Client: The target is cytidine deaminase: MAETEPAETASDEELLELARAARTGAYAPYSSFRVGAALGTADGRVFTGANVENASMPAGVCAERVAVPQAIMAGATELMVIAVAGDGDGPCLPCGICRQVLYEFSPALRVLATGVSGATAEFVLEHDLLPNAFGPADLR

The starting antibody Fv is: VH: EVQLQESGPSLVKPSQTLSLTCSVTGDSVSSKSNSWIRKFPGNKLEYMGYINKGGFTFYHPSLKSRISITRDTSKNQYYLQLNSVTTEDTATYYCARISFDYWGQGTSVTVSS VL: DIVLTQSPATLSVTPGDSVSLSCRASQSTLRQLHWYQQKSHESPRLLIKYAILRVSGIPSRFSGSGSGTDFTLSINSVETEDFGMYFCQQIQNDPTTFGGGTKLEIK

Co-folded model of the target and the binder:
Amino acid sequence: MAETEPAETASDEELLELARAARTGAYAPYSSFRVGAALGTADGRVFTGANVENASMPAGVCAERVAVPQAIMAGATELMVIAVAGDGDGPCLPCGICRQVLYEFSPALRVLATGVSGATAEFVLEHDLLPNAFGPADLR
Amino acid sequence: EVQLQESGPSLVKPSQTLSLTCSVTGDSVSSKSNSWIRKFPGNKLEYMGYINKGGFTFYHPSLKSRISITRDTSKNQYYLQLNSVTTEDTATYYCARISFDYWGQGTSVTVSS
Amino acid sequence: DIVLTQSPATLSVTPGDSVSLSCRASQSTLRQLHWYQQKSHESPRLLIKYAILRVSGIPSRFSGSGSGTDFTLSINSVETEDFGMYFCQQIQNDPTTFGGGTKLEIK
């Protein structure tokens, strides 16, 4: 049940543009590589994030891992599409940790990846990015 | 092209029930969520509620005790019923698919003795 | 409910002026904020989604900015067809709510 605006998921183009805009919020003094993410939920909301690096690199947080908790805490229960935009020339794919975090909530999630060239690639998480993944069903 | 059109009475007496119809053309009434919004004198907008694809409804808490939103797929229409109206319910009523920016023309309803 | 306060209530300008309309939320809406225009005798028209995304077909003189609680709609070089009411809407929390509006009128 939706507790918010009864809407359709934001369009792919809207998500890509919001992901690009989100990069400006990154804290990336060590790599100088910014990543933005825009996560569209079924109720039409969009949750954005940007990477926040840390001098202890394992403590850094990817853009996707900034966006997902905001959606969950807001009660947006159905994650539909995430766009990821990096500072590299080509599509910026989620890292392995982010793929697992996304899988926890939406194995069928569509992932849109882009870079500064504007080239865009689309994936289905459980099929293309994390096949045969360990997930909640494995802990029953 | 999707079009929405409100119809119903322009004058309703206090304590009566306001009943409005939204006729949808160009798409099925059940393919998207459909909303009712009203604009009061003085230009204040209030979101009243919706009925979603599956038939589930949401109502603004201030209206919950007296509002009902329903639909009829065979007529491709959805409806607003607002019970026990007062002069404070005087407004222009819109049916809308807000997420797609499809709005009806609006229908003016006056609640007066 | 999240209260949206728009200011100024009325803004009188000459065509060609550039203006900024404010919307302030009582609590954070992240970027879950939309802007609408409503001209006399017309239905609302969506201008900006998610605080910053101009809807297809909206002239480039319209732009949105802000996040959290403070949002701005900017109109560069107002044209005569731009006069009317402007509303912000938050979709962060149920119920969705609208601001009280800013009337843009000819000086």

Where does it sit?

Consultant: Against the target's loop around Pro6 to Ala10, the helix carrying Glu14, Glu17 and Leu18, and the strand from Gly44 to Thr48. The structures are computed, so every binding effect is a prediction too. Antibody residues are marked heavy or light and numbered sequentially along each chain. The template is the best design so far.

Client: Do heavy Phe100 to Asn, light Gln32 to Gly and light Ile52 to Met improve affinity?

Consultant: No, predicted affinity drops. The original residues touch target Glu8, Arg45 and Leu18, respectively. This candidate has no reliable pose, and no single substitution can be blamed.

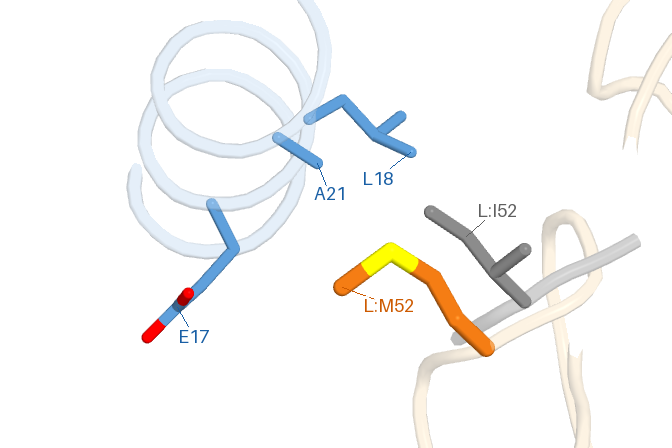
Light Ile52 to Met near target Glu17, Leu18 and Ala21, with the old side chain gray, the new orange and the target blue. The close-ups each come from a single predicted structure, whose polar contacts are dashed; the text counts only contacts that most of the models share.

Client: Should heavy Ser33 to Gly, light Ile91 to Arg and light Gln92 to Tyr be avoided?

Consultant: As a set, yes; modelled binding drops. In the template, heavy Ser33 meets target Pro6, and both light residues adjoin target Arg45. Another arginine might repel it, but the new placement is uncertain.

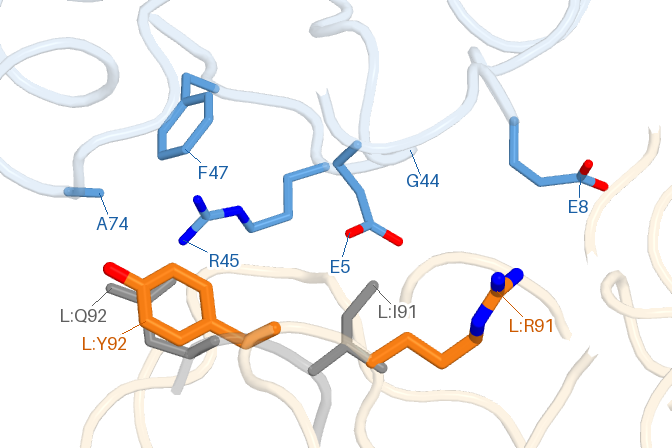
Light Gln92 to Tyr and Ile91 to Arg near target Gly44, Arg45 and Phe47.

Client: Does heavy Phe100 to Val lose or gain affinity?

Consultant: It loses predicted affinity. The ring rests against target Glu8, and valine may be too short to replace it, though no dependable pose confirms that.

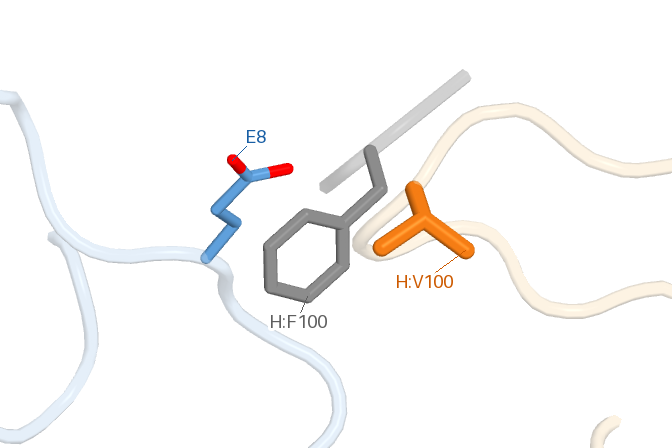
Heavy Phe100 to Val beside target Glu8.

Client: Should heavy Ser33 to Glu, Tyr50 to Asp and Ser99 to Asp go into affinity maturation?

Consultant: No; they seem to undermine modelled binding. The originals contact target Pro6 and Ala7. The new arrangement is unresolved, but added acids plausibly suit a loop bearing Glu5 and Glu8 poorly.

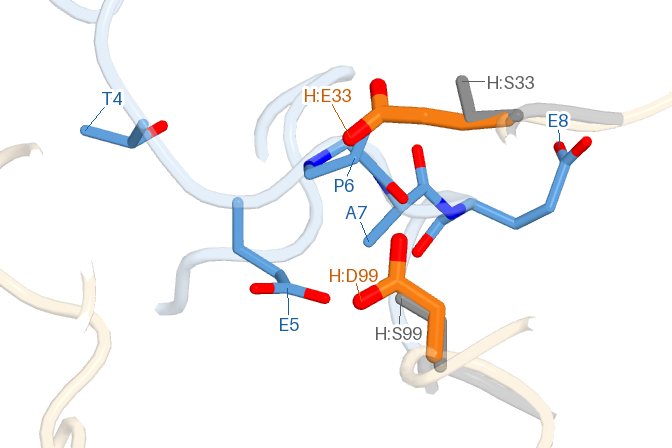
Heavy Ser33 to Glu and Ser99 to Asp, overlaid on the earlier pose near target Thr4 to Glu8.

Client: Where does heavy Ile98 to Arg stand against the template?

Consultant: Far ahead in predicted binding, so it becomes the template. Neither side chain touches the target consistently, so contacts don't explain the gain. Longer-range attraction to the acidic loop is one possibility.

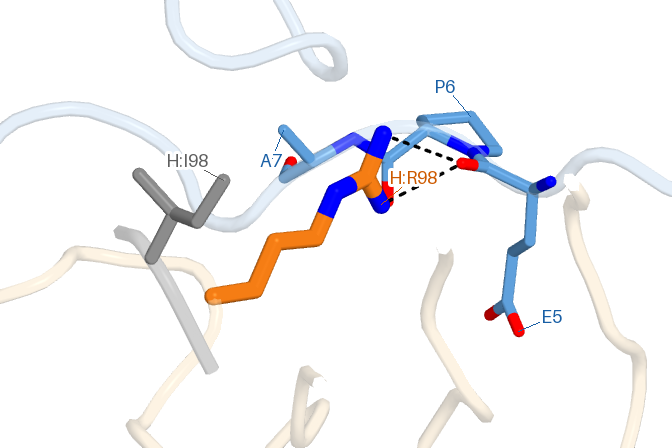
Heavy Ile98 to Arg with target Glu5, Pro6 and Ala7.

Client: Do heavy Tyr50 to Phe, heavy Arg98 to Asp and light Ile91 to Glu improve affinity?

Consultant: No, computed affinity drops sharply, with no trustworthy pose. Of these template residues, only light Ile91 grazes the target, at Gly44 and Arg45. Reversing the charge at heavy 98 is a suspect, though not isolated here.

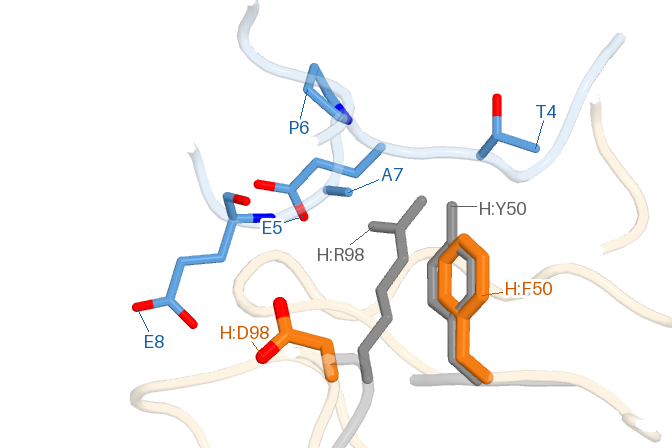
Heavy Arg98 to Asp and Tyr50 to Phe, overlaid on the earlier pose near target Thr4 to Glu8.

Client: Should heavy Tyr50 to Thr be avoided?

Consultant: Not necessarily; it's predicted to be about neutral. The tyrosine has no lasting contact in this template. Threonine hydrogen-bonds to target Glu5 without evident benefit, so the template stays.

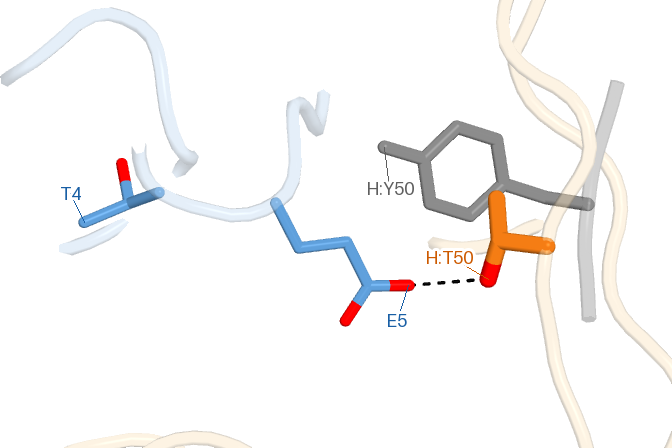
Heavy Tyr50 to Thr near target Thr4 and Glu5.

Client: Does the candidate with heavy Asn52 to Ile, light Arg31 to Thr and light Ile91 to Tyr lose or gain affinity?

Consultant: It loses heavily in the prediction. Light Thr31 gains a hydrogen bond to the target's Val46 backbone, and light Tyr91 leans on target Arg45, but heavy Ile52 cannot keep asparagine's hydrogen bond to target Glu5. New contacts need not add up to a better design.

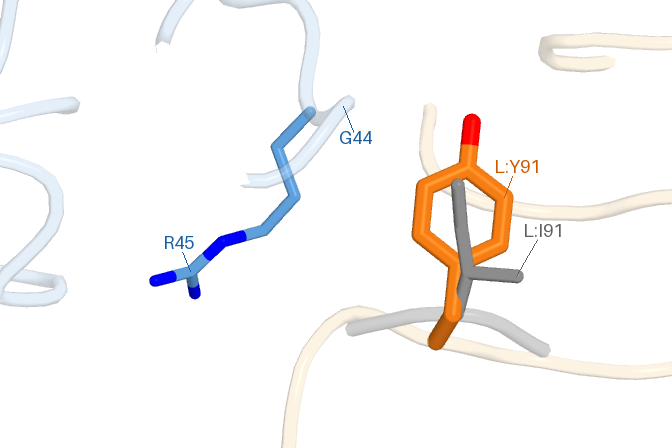
Light Ile91 to Tyr beside target Gly44 and Arg45.

Client: Should light Leu53 to Met go into affinity maturation?

Consultant: No; it seems to undermine modelled binding badly. Leucine lies against target Glu14, Glu17 and Leu18, while methionine yields no convincing pose. This helix surface may prefer a compact, branched side chain to a flexible one.

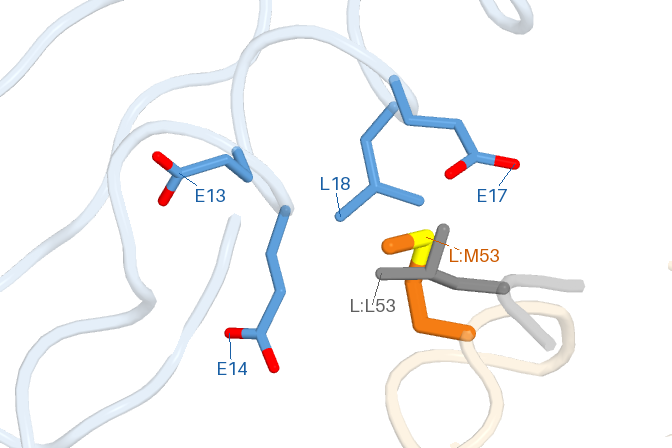
Light Leu53 to Met near target Glu14, Glu17 and Leu18.

Client: Where does heavy Tyr59 to Arg with light Ile52 to Met and light Leu53 to Phe stand?

Consultant: Far behind the template in predicted binding. Heavy Tyr59 has no stable target contact, whereas both light residues meet target Leu18. Disturbed helix packing is plausible, but the candidate's placement is unreliable.

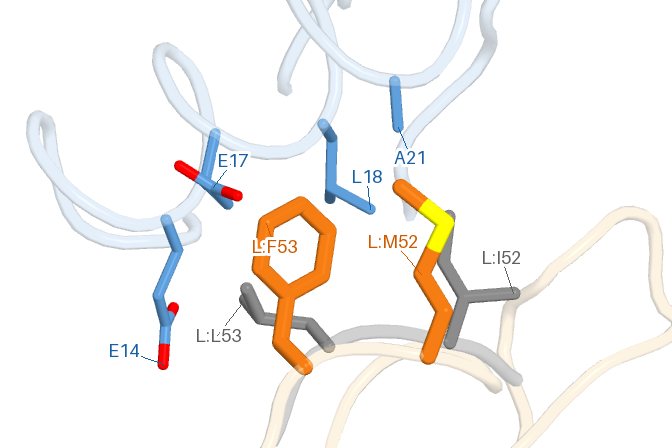
Light Leu53 to Phe and Ile52 to Met, overlaid on the earlier pose near target Glu14, Glu17 and Leu18.

Client: Do heavy Ser31 to Arg, heavy Lys32 to Arg and light Arg31 to Phe improve affinity?

Consultant: Yes, predicted affinity improves greatly, and this becomes the template. Light Arg31 only brushes target Thr48, whereas phenylalanine nestles against Leu18, Ala21, Ala22 and Thr48, a largely nonpolar patch suited to a ring. Both heavy arginines form salt bridges with target Glu5, replacing residues with little or no contact. The pose also shifts, and light Gln32 now presses on target Val46. The credit belongs to the set.

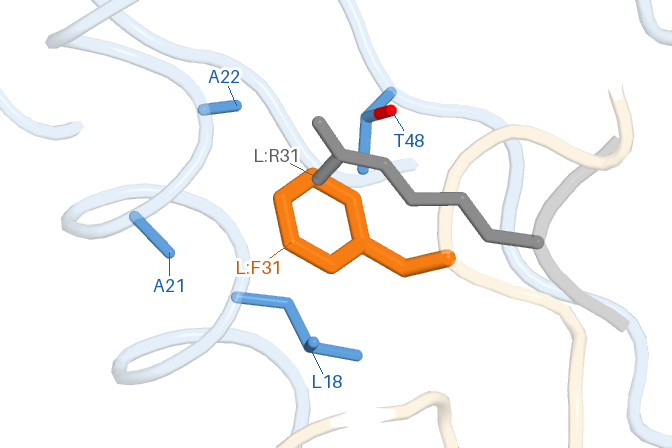
Light Arg31 to Phe with target Leu18, Ala21, Ala22 and Thr48.

Client: Should light Gln32 to Asn, Leu53 to Ile and Gln92 to Tyr be avoided?

Consultant: No, they boost modelled binding, and all enter the template. Light Asn32 gives up packing against target Val46 but keeps the hydrogen bond to its backbone. Light Ile53, still branched, preserves the helix contacts. Light Tyr92 retains the backbone hydrogen bond to target Arg45 and adds contact with Phe47. Elsewhere, heavy Arg32 gains packing against target Ala7, as do light Lys49 and Tyr50 against target Glu14. Light Tyr92 also appears in an earlier losing set, so a group's result can't judge each member.

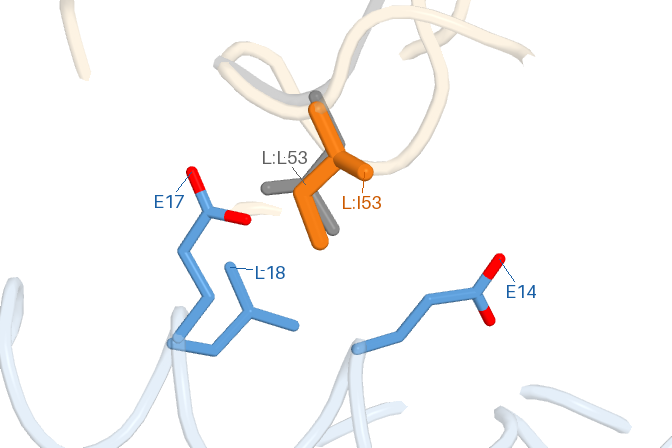
Light Leu53 to Ile beside target Glu14, Glu17 and Leu18.

Client: Does heavy Lys53 to Asn with light Leu30 to Gly and light Phe31 to Leu lose or gain affinity?

Consultant: Neither, by the prediction, so the template stays. Light Gly30 loses target Phe47, light Leu31 only skims its patch, and heavy 53 remains peripheral. Light Tyr50 and Ile53 lose target Glu14, while light Tyr92 gains target Ala74. The contacts don't readily explain why so little changes.

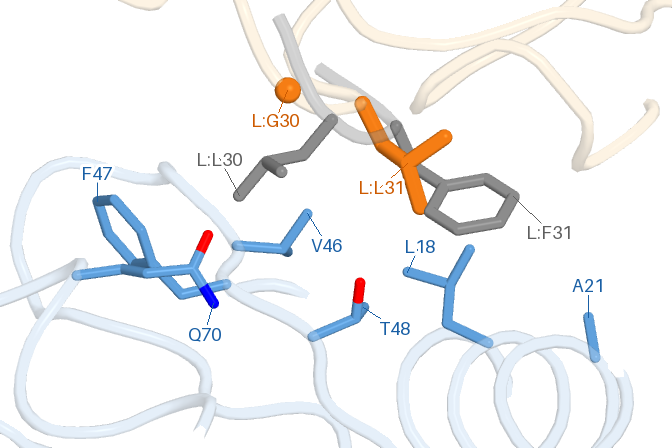
Light Phe31 to Leu and Leu30 to Gly near target Leu18, Phe47 and Thr48.

Client: Should light Leu30 to Trp, Asn32 to Tyr and Ile53 to Arg go into affinity maturation?

Consultant: No; they seem to undermine computed binding severely, leaving no credible pose. The originals engage the target's Arg45 to Phe47 stretch and its helix. Each replacement is larger, so crowding is a reasonable guess.

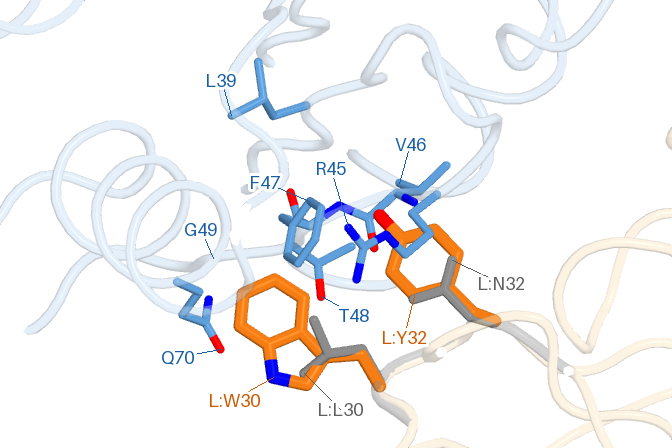
Light Asn32 to Tyr and Leu30 to Trp, overlaid on the earlier pose near target Arg45, Val46 and Phe47.

Client: Where does the candidate with light Ile52 to Met, Ile53 to His and Tyr92 to Asn stand?

Consultant: Behind the template in expected binding. Light Met52 touches more of the helix, and light His53 hydrogen-bonds to target Glu17 but leaves Leu18. Light Asn92 keeps its backbone bond but loses target Phe47. The lost nonpolar packing may outweigh the additions.

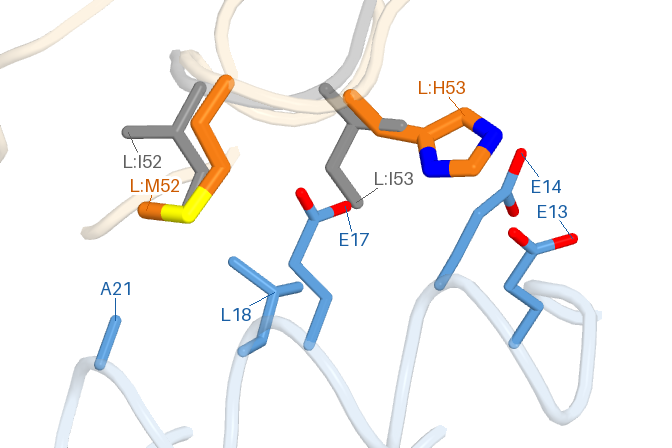
Light Ile53 to His and Ile52 to Met near target Glu14, Glu17, Leu18 and Ala21.

Client: Does light Ile52 to Asn improve affinity?

Consultant: No, predicted affinity drops steeply. Isoleucine sits against target Leu18, while polar asparagine hardly reaches Leu18 or Ala21. As a lone substitution, it suggests that hydrophobic contact matters here.

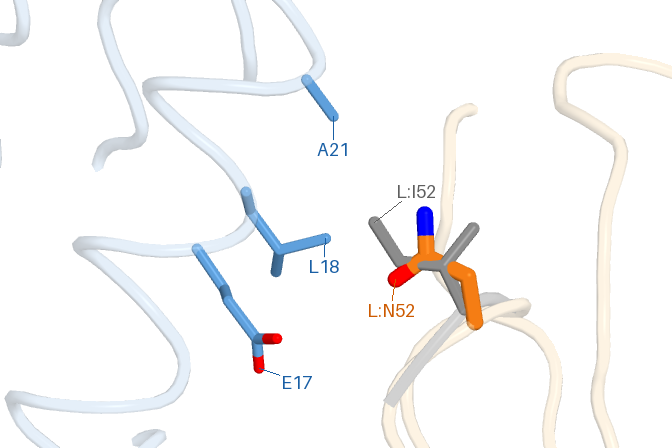
Light Ile52 to Asn near target Glu17, Leu18 and Ala21.

Client: Should heavy Arg32 to Lys, heavy Lys53 to Glu and light Asn32 to Arg be avoided?

Consultant: Yes, modelled binding falls a long way. In the template, the heavy residues border target Ala7 and Pro6, and light Asn32 bonds to the target's Val46 backbone beside Arg45. Arginine could bring crowding and repulsion there, but the pose is too uncertain to tell.

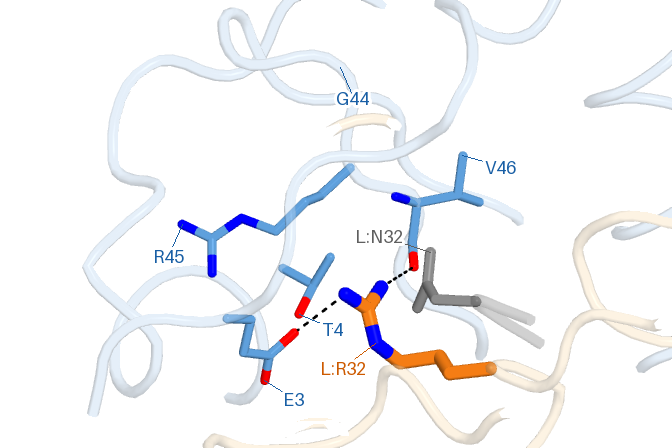
Light Asn32 to Arg near target Gly44, Arg45 and Val46.

Client: Which design is best overall?

Consultant: The one carrying heavy Arg31, Arg32 and Arg98 with light Phe31, Asn32, Ile53 and Tyr92. It has a confidently modelled interface and far better predicted binding than the start: VH: EVQLQESGPSLVKPSQTLSLTCSVTGDSVSRRSNSWIRKFPGNKLEYMGYINKGGFTFYHPSLKSRISITRDTSKNQYYLQLNSVTTEDTATYYCARRSFDYWGQGTSVTVSS VL: DIVLTQSPATLSVTPGDSVSLSCRASQSTLFNLHWYQQKSHESPRLLIKYAIIRVSGIPSRFSGSGSGTDFTLSINSVETEDFGMYFCQQIYNDPTTFGGGTKLEIK

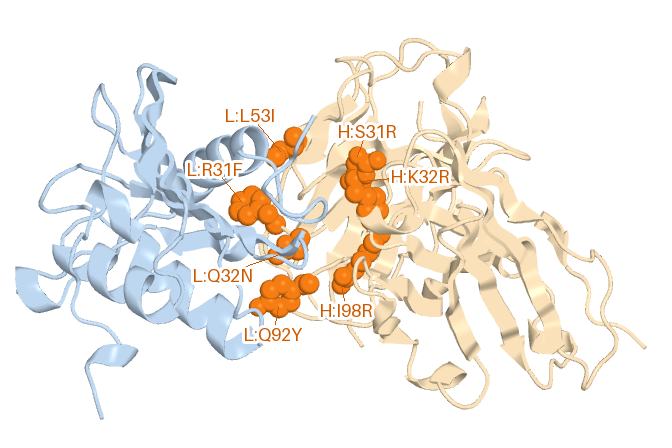
The final complex, with the target pale blue, the binder pale orange and side chains differing from the start as orange spheres.

Client: What does this target want from a binder?

Consultant: The predictions favor nonpolar cover around target Leu18, from branched side chains at light 52 and 53 and rings at light 31 and 50, although light Leu31 is tolerated in one combination. Light Lys49 adds a salt bridge to target Glu14.

Along the strand, they favor hydrogen bonds from light Tyr50 and Asn32 to the backbone of target Gly44 and Val46, and from the light Tyr92 backbone to target Arg45. Light Leu30 and Tyr92 cover target Phe47.

Near the acidic loop, they favor heavy-chain arginines, perhaps for overall charge, since the Glu5 salt bridges are not among the final contacts. There, heavy Arg32 rests on target Ala7 and heavy Ser33 hydrogen-bonds to target Glu8.

They disfavor light Asn52, light Met53 and heavy Val100 individually. Combinations that add acids near the loop or bulk at light 32 also fare poorly.